# Mutating a helical minibinder against TsaE

The site on the bacterial tRNA threonylcarbamoyladenosine biosynthesis protein TsaE poses a mixed chemical problem. Hydrophobic side chains lie beside acidic ones and exposed backbone, so a binder must cover the greasy surface without stranding the polar groups. All structures, outcomes and binding effects described here were computed, not measured.

Target sequence: MKTDGADLVFTTGSEEETFELAKNLGQSLGGDEVILLIGELGAGKTLMVGGLAAGLGVSDQTYVCSPSFTLLNIYQGRVLLYHLDLYRLGEAQEIADLGLEDLLGSGVVAIEWAEKLPFEIKGVKVIKIFIEVIGDKERRIKISGLEPGVGFFSSQNNNRKRRARNEGRKESD

Starting binder, 77 residues: PSPAGRREQRRAIRAALKAVFQFRIEVVERFDAAMPPELRIFFEAALRIMRRRRRRPTPASRRLFESIFRQALEAAQ

The predicted pose of the binder on its target:
């Protein structure tokens, strides 16, 4: 089932483009969202968290790295960014017992390897980012759960509509 | 801060984690109040969780607290 207003799909051709996409998303966040990052090892999940952090105003002196061993990193932007990585957790019960729900509503929560979650996150705004490797530097990135109307959704939706404009009207951009 | 100041901060962070496992919110609050801003974010995250649960950490949730205070220790080096 296809929805033109709920999901956005992007192709990026470099790490800089992938970072900037995530930065634009981070700039639009209100501060209580959960961001679920789904993709294979090396797809760019941590790079996108770096972009989210930059968009939230986390200092460029802050090193954003995968918390795969530490479980959780906390960064201070205009709100807190909680950066979790479920990669090293093996059992669904282990993940369920973490108590991730205690973090909800206290900042933006970004979760790498979110496909390992044994439950749905409810009661908060959930944004899913699916990252597919399609080439050496190229990624196909689907972002779902965005609210229509303003901010990131409206800006990126306009980019999609620019492709469709070839049919009869032209504007300089 | 000085090397002596950093050592004092690390001792306080370890004591605060012990207070978290004992569910002594008021002790953690006192440590939080004494921390510089760059360390306080970790104490405030822990306090938010403690206040919402209103009970001792479960074995699983201790991992989150350990992760929070490990970061505070790294920042205090």
């Amino acid at each position: 089932m296809k929805t033109d207003g709920a999901d956005l799909v992007f192709t990026t051709g470099s790490e800089e483009e992938t970072f900037e996409l995530a930065k634009n998303l981070g700039q639009s966040l209100g501060g209580d969202e959960v961001i679920l990052l789904i993709g294979e090892l090396g797809a760019g999940k941590t790079l996108m968290v770096g972009g989210l952090a930059a968009g939230l105003g986390v200092s460029d002196q802050t090193y954003v790295c995968s918390p795969s061993f530490t479980l959780l990193n906390i960064y201070q932007g205009r709100v807190l960014l909680y950066h979790l990585d479920l990669y090293r957790l093996g059992e669904a019960q282990e993940i369920a017992d973490l108590g991730l729900e205690d973090l909800l509503g206290s900042g933006v929560v970004a979760i790498e390897w979110a496909e390992k979650l044994p439950f749905e996150i409810k009661g908060v705004k959930v944004i899913k980012i699916f990252i597919e490797v399609i080439g050496d530097k190229e990624r196909r990135i689907k972002i779902s759960g965005l609210e229509p109307g303003v901010g990131f959704f409206s800006s990126q939706n306009n980019n999609r509509k620019r492709r469709a404009r070839n049919e009869g009207r032209k504007e300089s951009d | 801060p000085s090397p002596a100041g950093r050592r004092e901060q690390r001792r306080a962070i370890r004591a605060a984690l012990k207070a978290v496992f004992q569910f002594r919110i008021e002790v953690v609050e006192r440590f939080d109040a004494a921390m510089p801003p760059e360390l306080r974010i970790f104490f405030e995250a822990a306090l938010r969780i403690m206040r919402r649960r209103r009970r001792r950490p479960t074995p699983a949730s201790r991992r989150l607290f350990e992760s929070i205070f490990r970061q505070a220790l790294e920042a205090a080096q």

The starting binder met the target with helices 2 and 3 and was the first reference. Each design mutated the reference and replaced it only by outperforming it.

## Design 1: I41L and Q71M

I41L with Q71M underperformed badly in silico. Binder I41, in helix 2, had rested on target L80, while Q71, in helix 3, had hydrogen-bonded to the backbone of target L72 and I74. Methionine cannot replace that amide, a plausible reason why no reliable complex emerged.

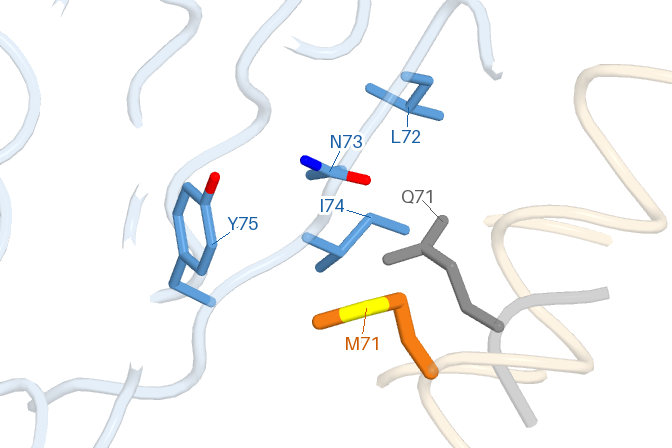
Q71M near target L72, N73, I74 and Y75, with the old side chain gray, the new one orange and target residues blue. Dashes in these pictures mark polar contacts in a single prediction; some don't hold up in repeat predictions, and the text doesn't count them.

## Design 2: F23P and R53L

Combining F23P and R53L also underperformed by a wide margin, leaving the binding mode uncertain. Binder F23 had no stable target contact, but proline could have disrupted helix 1. In helix 2, leucine removed the salt bridge from R53 to target D102.

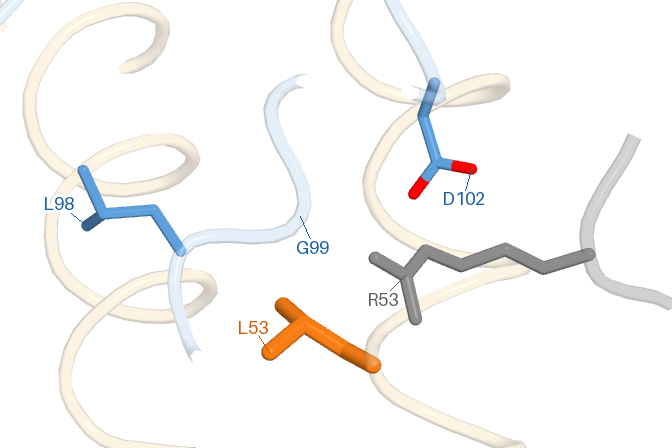
R53L laid onto the earlier pose, near target L98, G99 and D102.

## Design 3: A45K and I49V

The helix 2 pair A45K and I49V heavily underperformed the reference. Binder A45 had grazed target I74 and Y82, and I49 had lain against target D102 and L103. One side chain grew and the other shrank, but without a dependable model neither could be blamed.

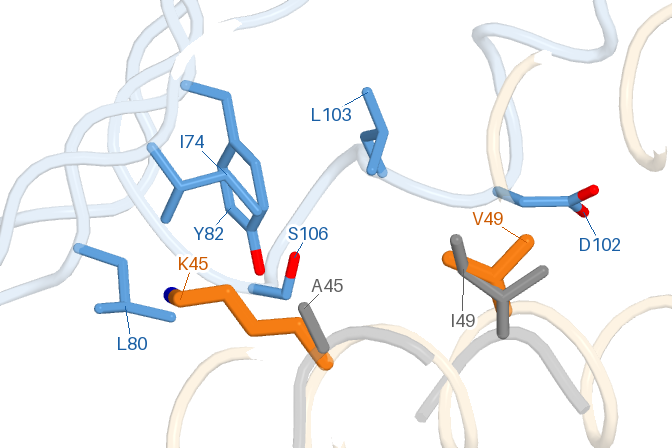
A45K and I49V laid onto the earlier pose, near target I74, L80, Y82, D102, L103 and S106.

## Design 4: M35A and A45K

With M35A and A45K, the binder again underperformed severely and found no settled placement. Its loop residue M35 had made no lasting target contact. The repeat suggested that, in this background, lysine fitted poorly beside target I74 and Y82.

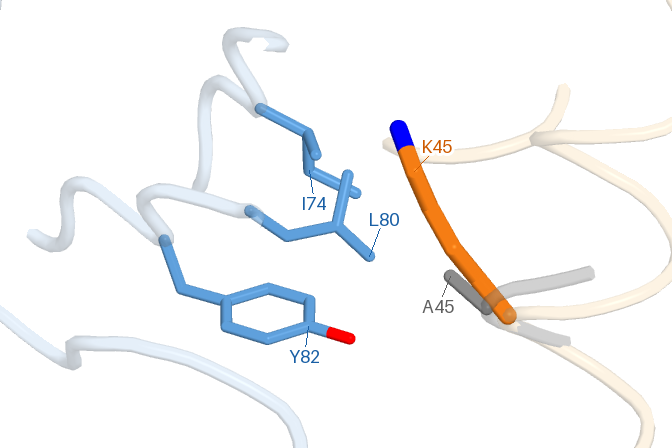
A45K near target I74, L80 and Y82.

## Design 5: I49V and A60S

I49V paired with A60S underperformed markedly in silico. Valine shortened the side chain facing target L103, and serine added a hydroxyl where A60, in binder helix 3, had met target D97. The model was too uncertain to separate their effects.

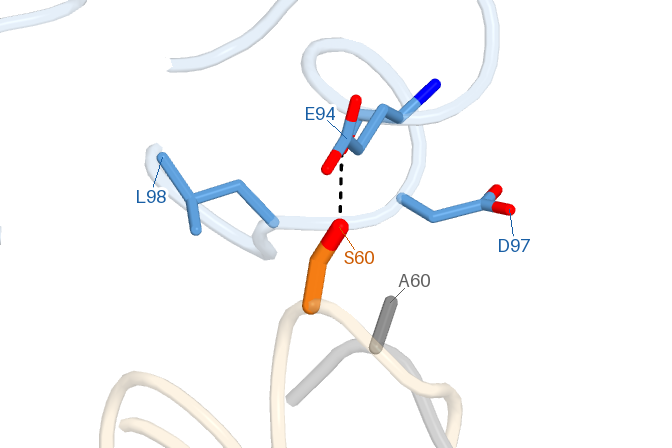
A60S near target E94, D97 and L98.

## Design 6: F42V and S61F

The design carrying F42V and S61F underperformed greatly, with no trustworthy pose. Binder helix 2 lost the ring that had covered target I74, and helix 3 gained one where S61 had skimmed target D97 and L98. Lost coverage or new crowding could have been responsible.

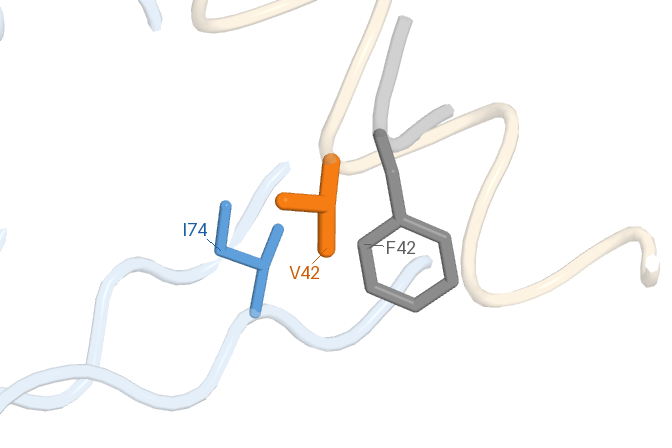
F42V beside target I74.

## Design 7: R48W and R52F

R48W and R52F together underperformed sharply. In binder helix 2, R48 had hydrogen-bonded to target S106 and the G105 backbone, and R52 to the target L104 backbone. Aromatic rings probably could not satisfy this polar loop as arginines had, and the complex was left unresolved.

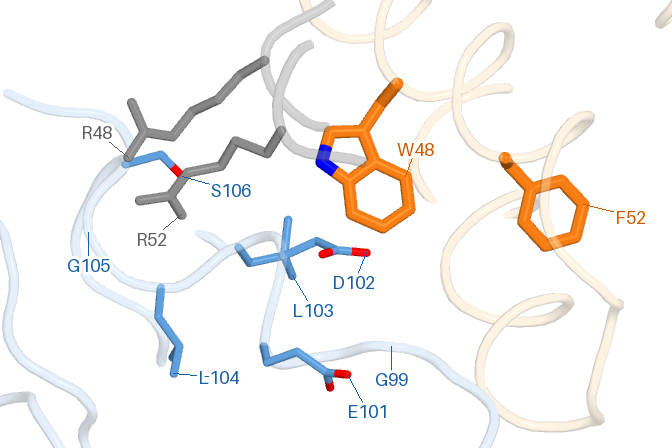
R48W and R52F laid onto the earlier pose, near target G99 and E101 through S106.

## Design 8: F31L and A60S

F31L with A60S outperformed the starting binder in silico and became the reference. Binder S60 kept alanine's contact with target D97 and added a hydrogen bond to the target E94 backbone, while binder R48 gained one to the target L104 backbone. A small hydroxyl seemed well suited here, although L31 in helix 1, which like F31 stayed off the target, may have contributed indirectly.

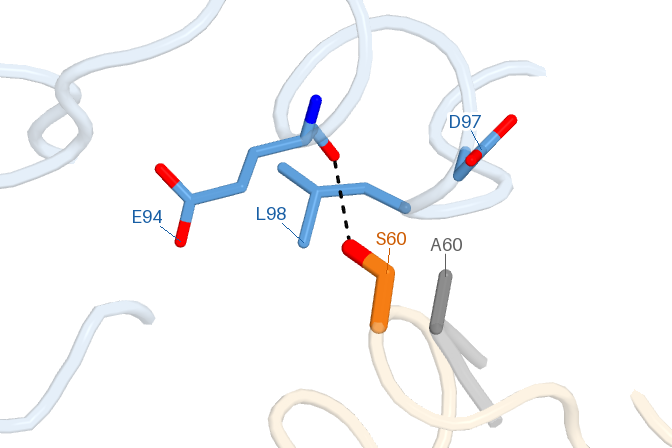
A60S near target E94, D97 and L98.

## Design 9: S60A and L64Y

Reverting with S60A while adding L64Y underperformed the new reference. In binder helix 3, tyrosine kept leucine's contacts with target L71 and L72 and also reached L84, L98, L100 and L103. However, the serine's hydrogen bond disappeared, binder F42 left target I74, and binder R48 lost its bonds to target L104 and S106. The larger ring may have displaced helix 2.

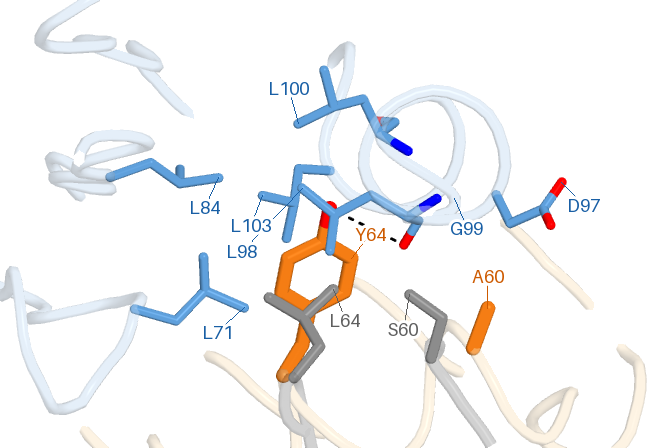
L64Y and S60A near target L71, L84, D97, L98, G99, L100 and L103.

## Design 10: I41L and L64Q

I41L and L64Q underperformed drastically, yielding no credible complex. Binder I41 had touched target Q76 and L80, and L64 had sat against target L71 and L72. Placing a polar amide among those leucines was the likelier problem, though I41L had also accompanied the loss in design 1.

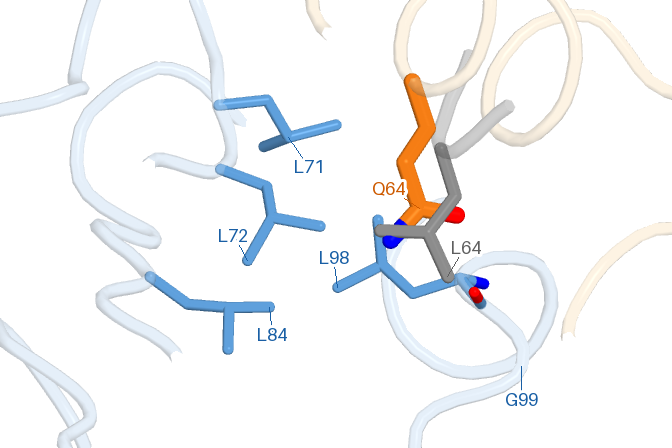
L64Q near target L71, L72, L84, L98 and G99.

## Design 11: A46V and R53L

A46V combined with R53L outperformed the reference, and both were kept. Neither new helix 2 residue held a target contact, and the salt bridge to target D102 was gone. Instead the helix's contacts rearranged: binder I41 moved from target L80 to S106, F42 from target I74 to L80, and R48 settled against target D102. These changes did not clearly explain the gain, but the bridge was evidently dispensable here, casting suspicion on the proline in design 2.

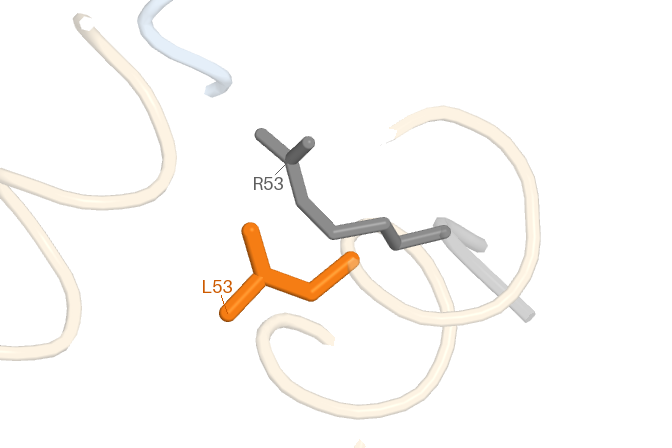
R53L, with the old binder laid onto the new pose and no target residue close enough to draw.

## Design 12: A45Q and S60Q

Introducing A45Q and S60Q produced a design that underperformed steeply and could not be placed reliably. Binder A45 had brushed target D102 and S106, while S60 had hydrogen-bonded to the backbone of target E94, D97 and L98. Glutamine was probably too long for the serine's niche, though A45Q was not tested alone.

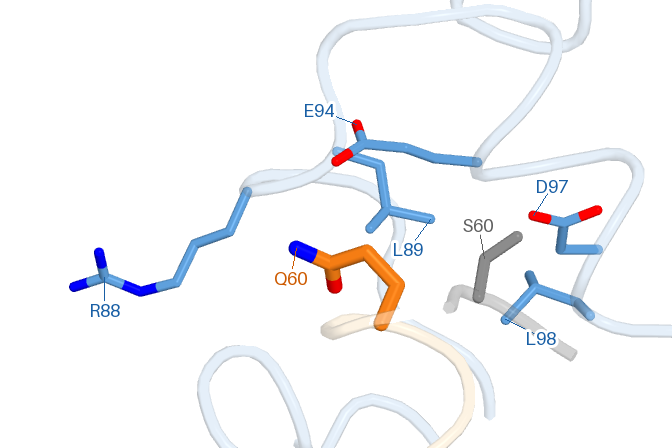
S60Q near target R88, L89, E94, D97 and L98.

## Design 13: L39N and A45K

L39N and A45K outperformed in silico, giving the next reference. Binder position 39, in helix 2, stayed clear of the target, but K45 lay along target L80 and S106. Binder F42 gained target Q76 and I49 gained target Y82 and L103, while I41 left target S106 and R48 left target D102. Unlike in designs 3 and 4, the replaced alanine had faced target D102 and S106, so the rearranged helix may have made room for lysine.

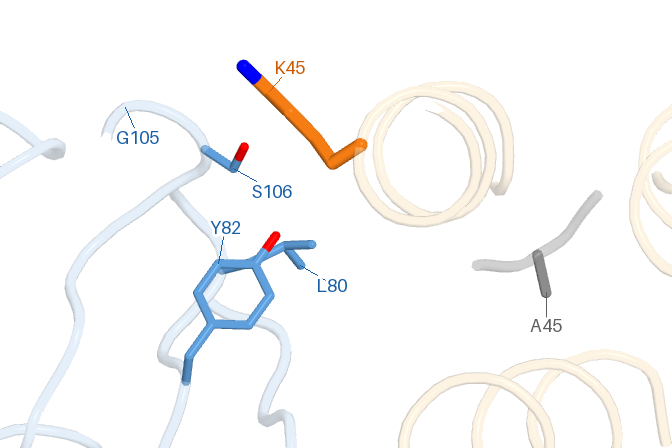
A45K, with the old binder laid onto the new pose, near target L80, Y82, G105 and S106.

## Design 14: L53K and I68L

The pair L53K and I68L underperformed substantially, with no convincing pose. Binder L53 had by then settled against target G99 and D102, and I68, in helix 3, against target L72. Restoring a positive charge near the aspartate did not rescue the pair; the loss could have come from either altered fit.

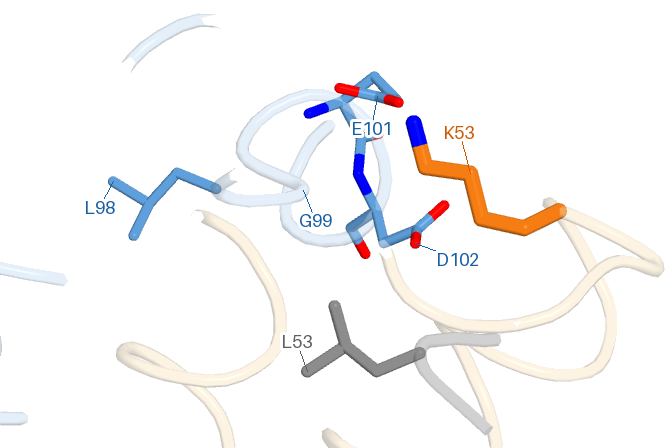
L53K laid onto the earlier pose, near target L98, G99, E101 and D102.

## Design 15: I49V and A75K

I49V alongside A75K outperformed the reference and took its place. Binder V49 kept target L103 but released Y82 and S106. Near the end of helix 3, K75 hydrogen-bonded to target Q76, which alanine had not reached. Binder R52 gained a bond to target S106 and I68 a contact with target I74, while F42 left target Q76. Given designs 3 and 5, valine's acceptability apparently depended on its background.

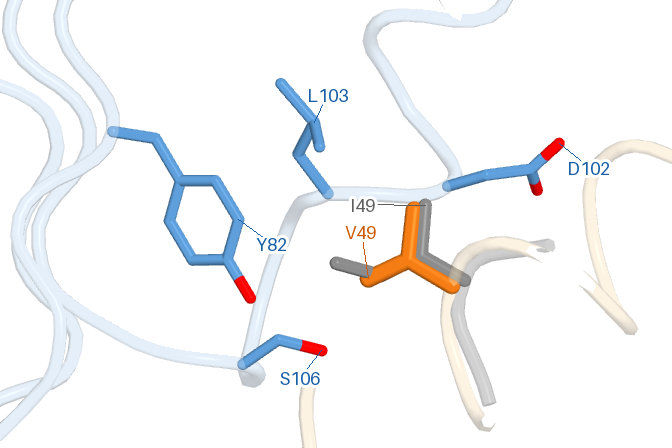
I49V near target Y82, D102, L103 and S106.

## Design 16: I41N and R63L

I41N with R63L performed on a par with the reference and was not retained. Binder position 41 made no persistent target contact before or after. In helix 3, leucine exchanged arginine's salt bridge with target E94 for glancing contacts with target L71, L89 and E94, suggesting that the bridge added little.

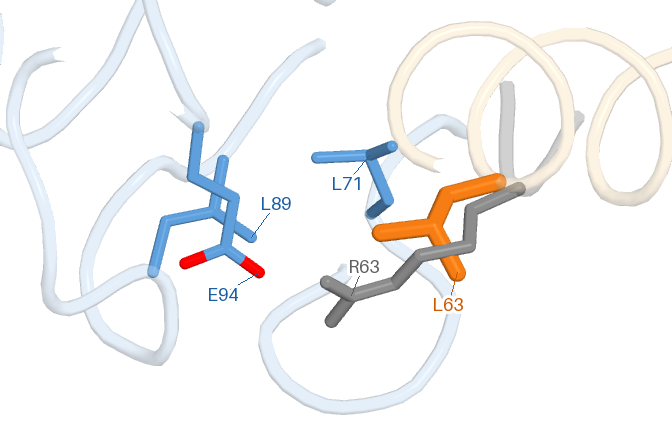
R63L near target L71, L89 and E94.

## Design 17: R40L and R63L

R40L and R63L likewise matched the reference in silico, so it stood. Binder position 40, in helix 2, remained out of contact, and L63 only skirted target L71 and L89. Losing the bridge to target E94 again carried no evident cost.

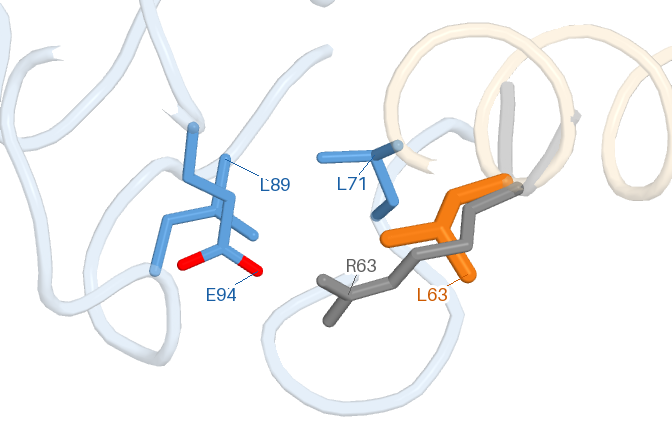
R63L near target L71, L89 and E94.

## What the target wants from a binder

Design 15 was the best overall. It carried F31L, L39N, A45K, A46V, I49V, R53L, A60S and A75K, and far outperformed the starting binder in silico, with a confidently predicted interface.

Final binder: PSPAGRREQRRAIRAALKAVFQFRIEVVERLDAAMPPENRIFFEKVLRVMRRLRRRPTPSSRRLFESIFRQALEKAQ

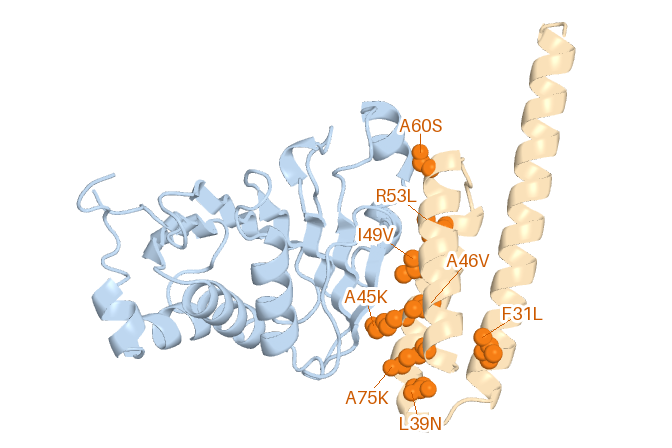
The final complex, with the target pale blue, the binder pale orange and side chains that differ from the start as orange spheres.

Because mutations came in pairs, individual preferences remained inferences. The predictions favored a hydrophobic center: binder F42 against target I74 and L80, V49 against target L103, and L64 and I68 over target L71, L72, I74 and L98. Binder L53 covered target G99 and D102.

Around that center, they favored hydrogen bonds, especially to exposed backbone. Binder S60 bonded to target E94, S67 to target T70, Q71 to target L72 and I74, and R52 to target D102, L104 and S106. Lysines suited the rim, with binder K45 along target L80 and S106 and K75 reaching target Q76. The salt bridges from binder positions 53 and 63 appeared optional.

The predictions argued against helix-breaking proline, shrinking binder F42, lengthening S60, putting a polar or larger residue at 64, and replacing Q71 or the R48 and R52 pair with hydrophobic side chains. They also cautioned against dismissing a mutation from one pairing, since A45K, I49V, R53L and A60S each appeared in a heavily underperforming design before entering the best one.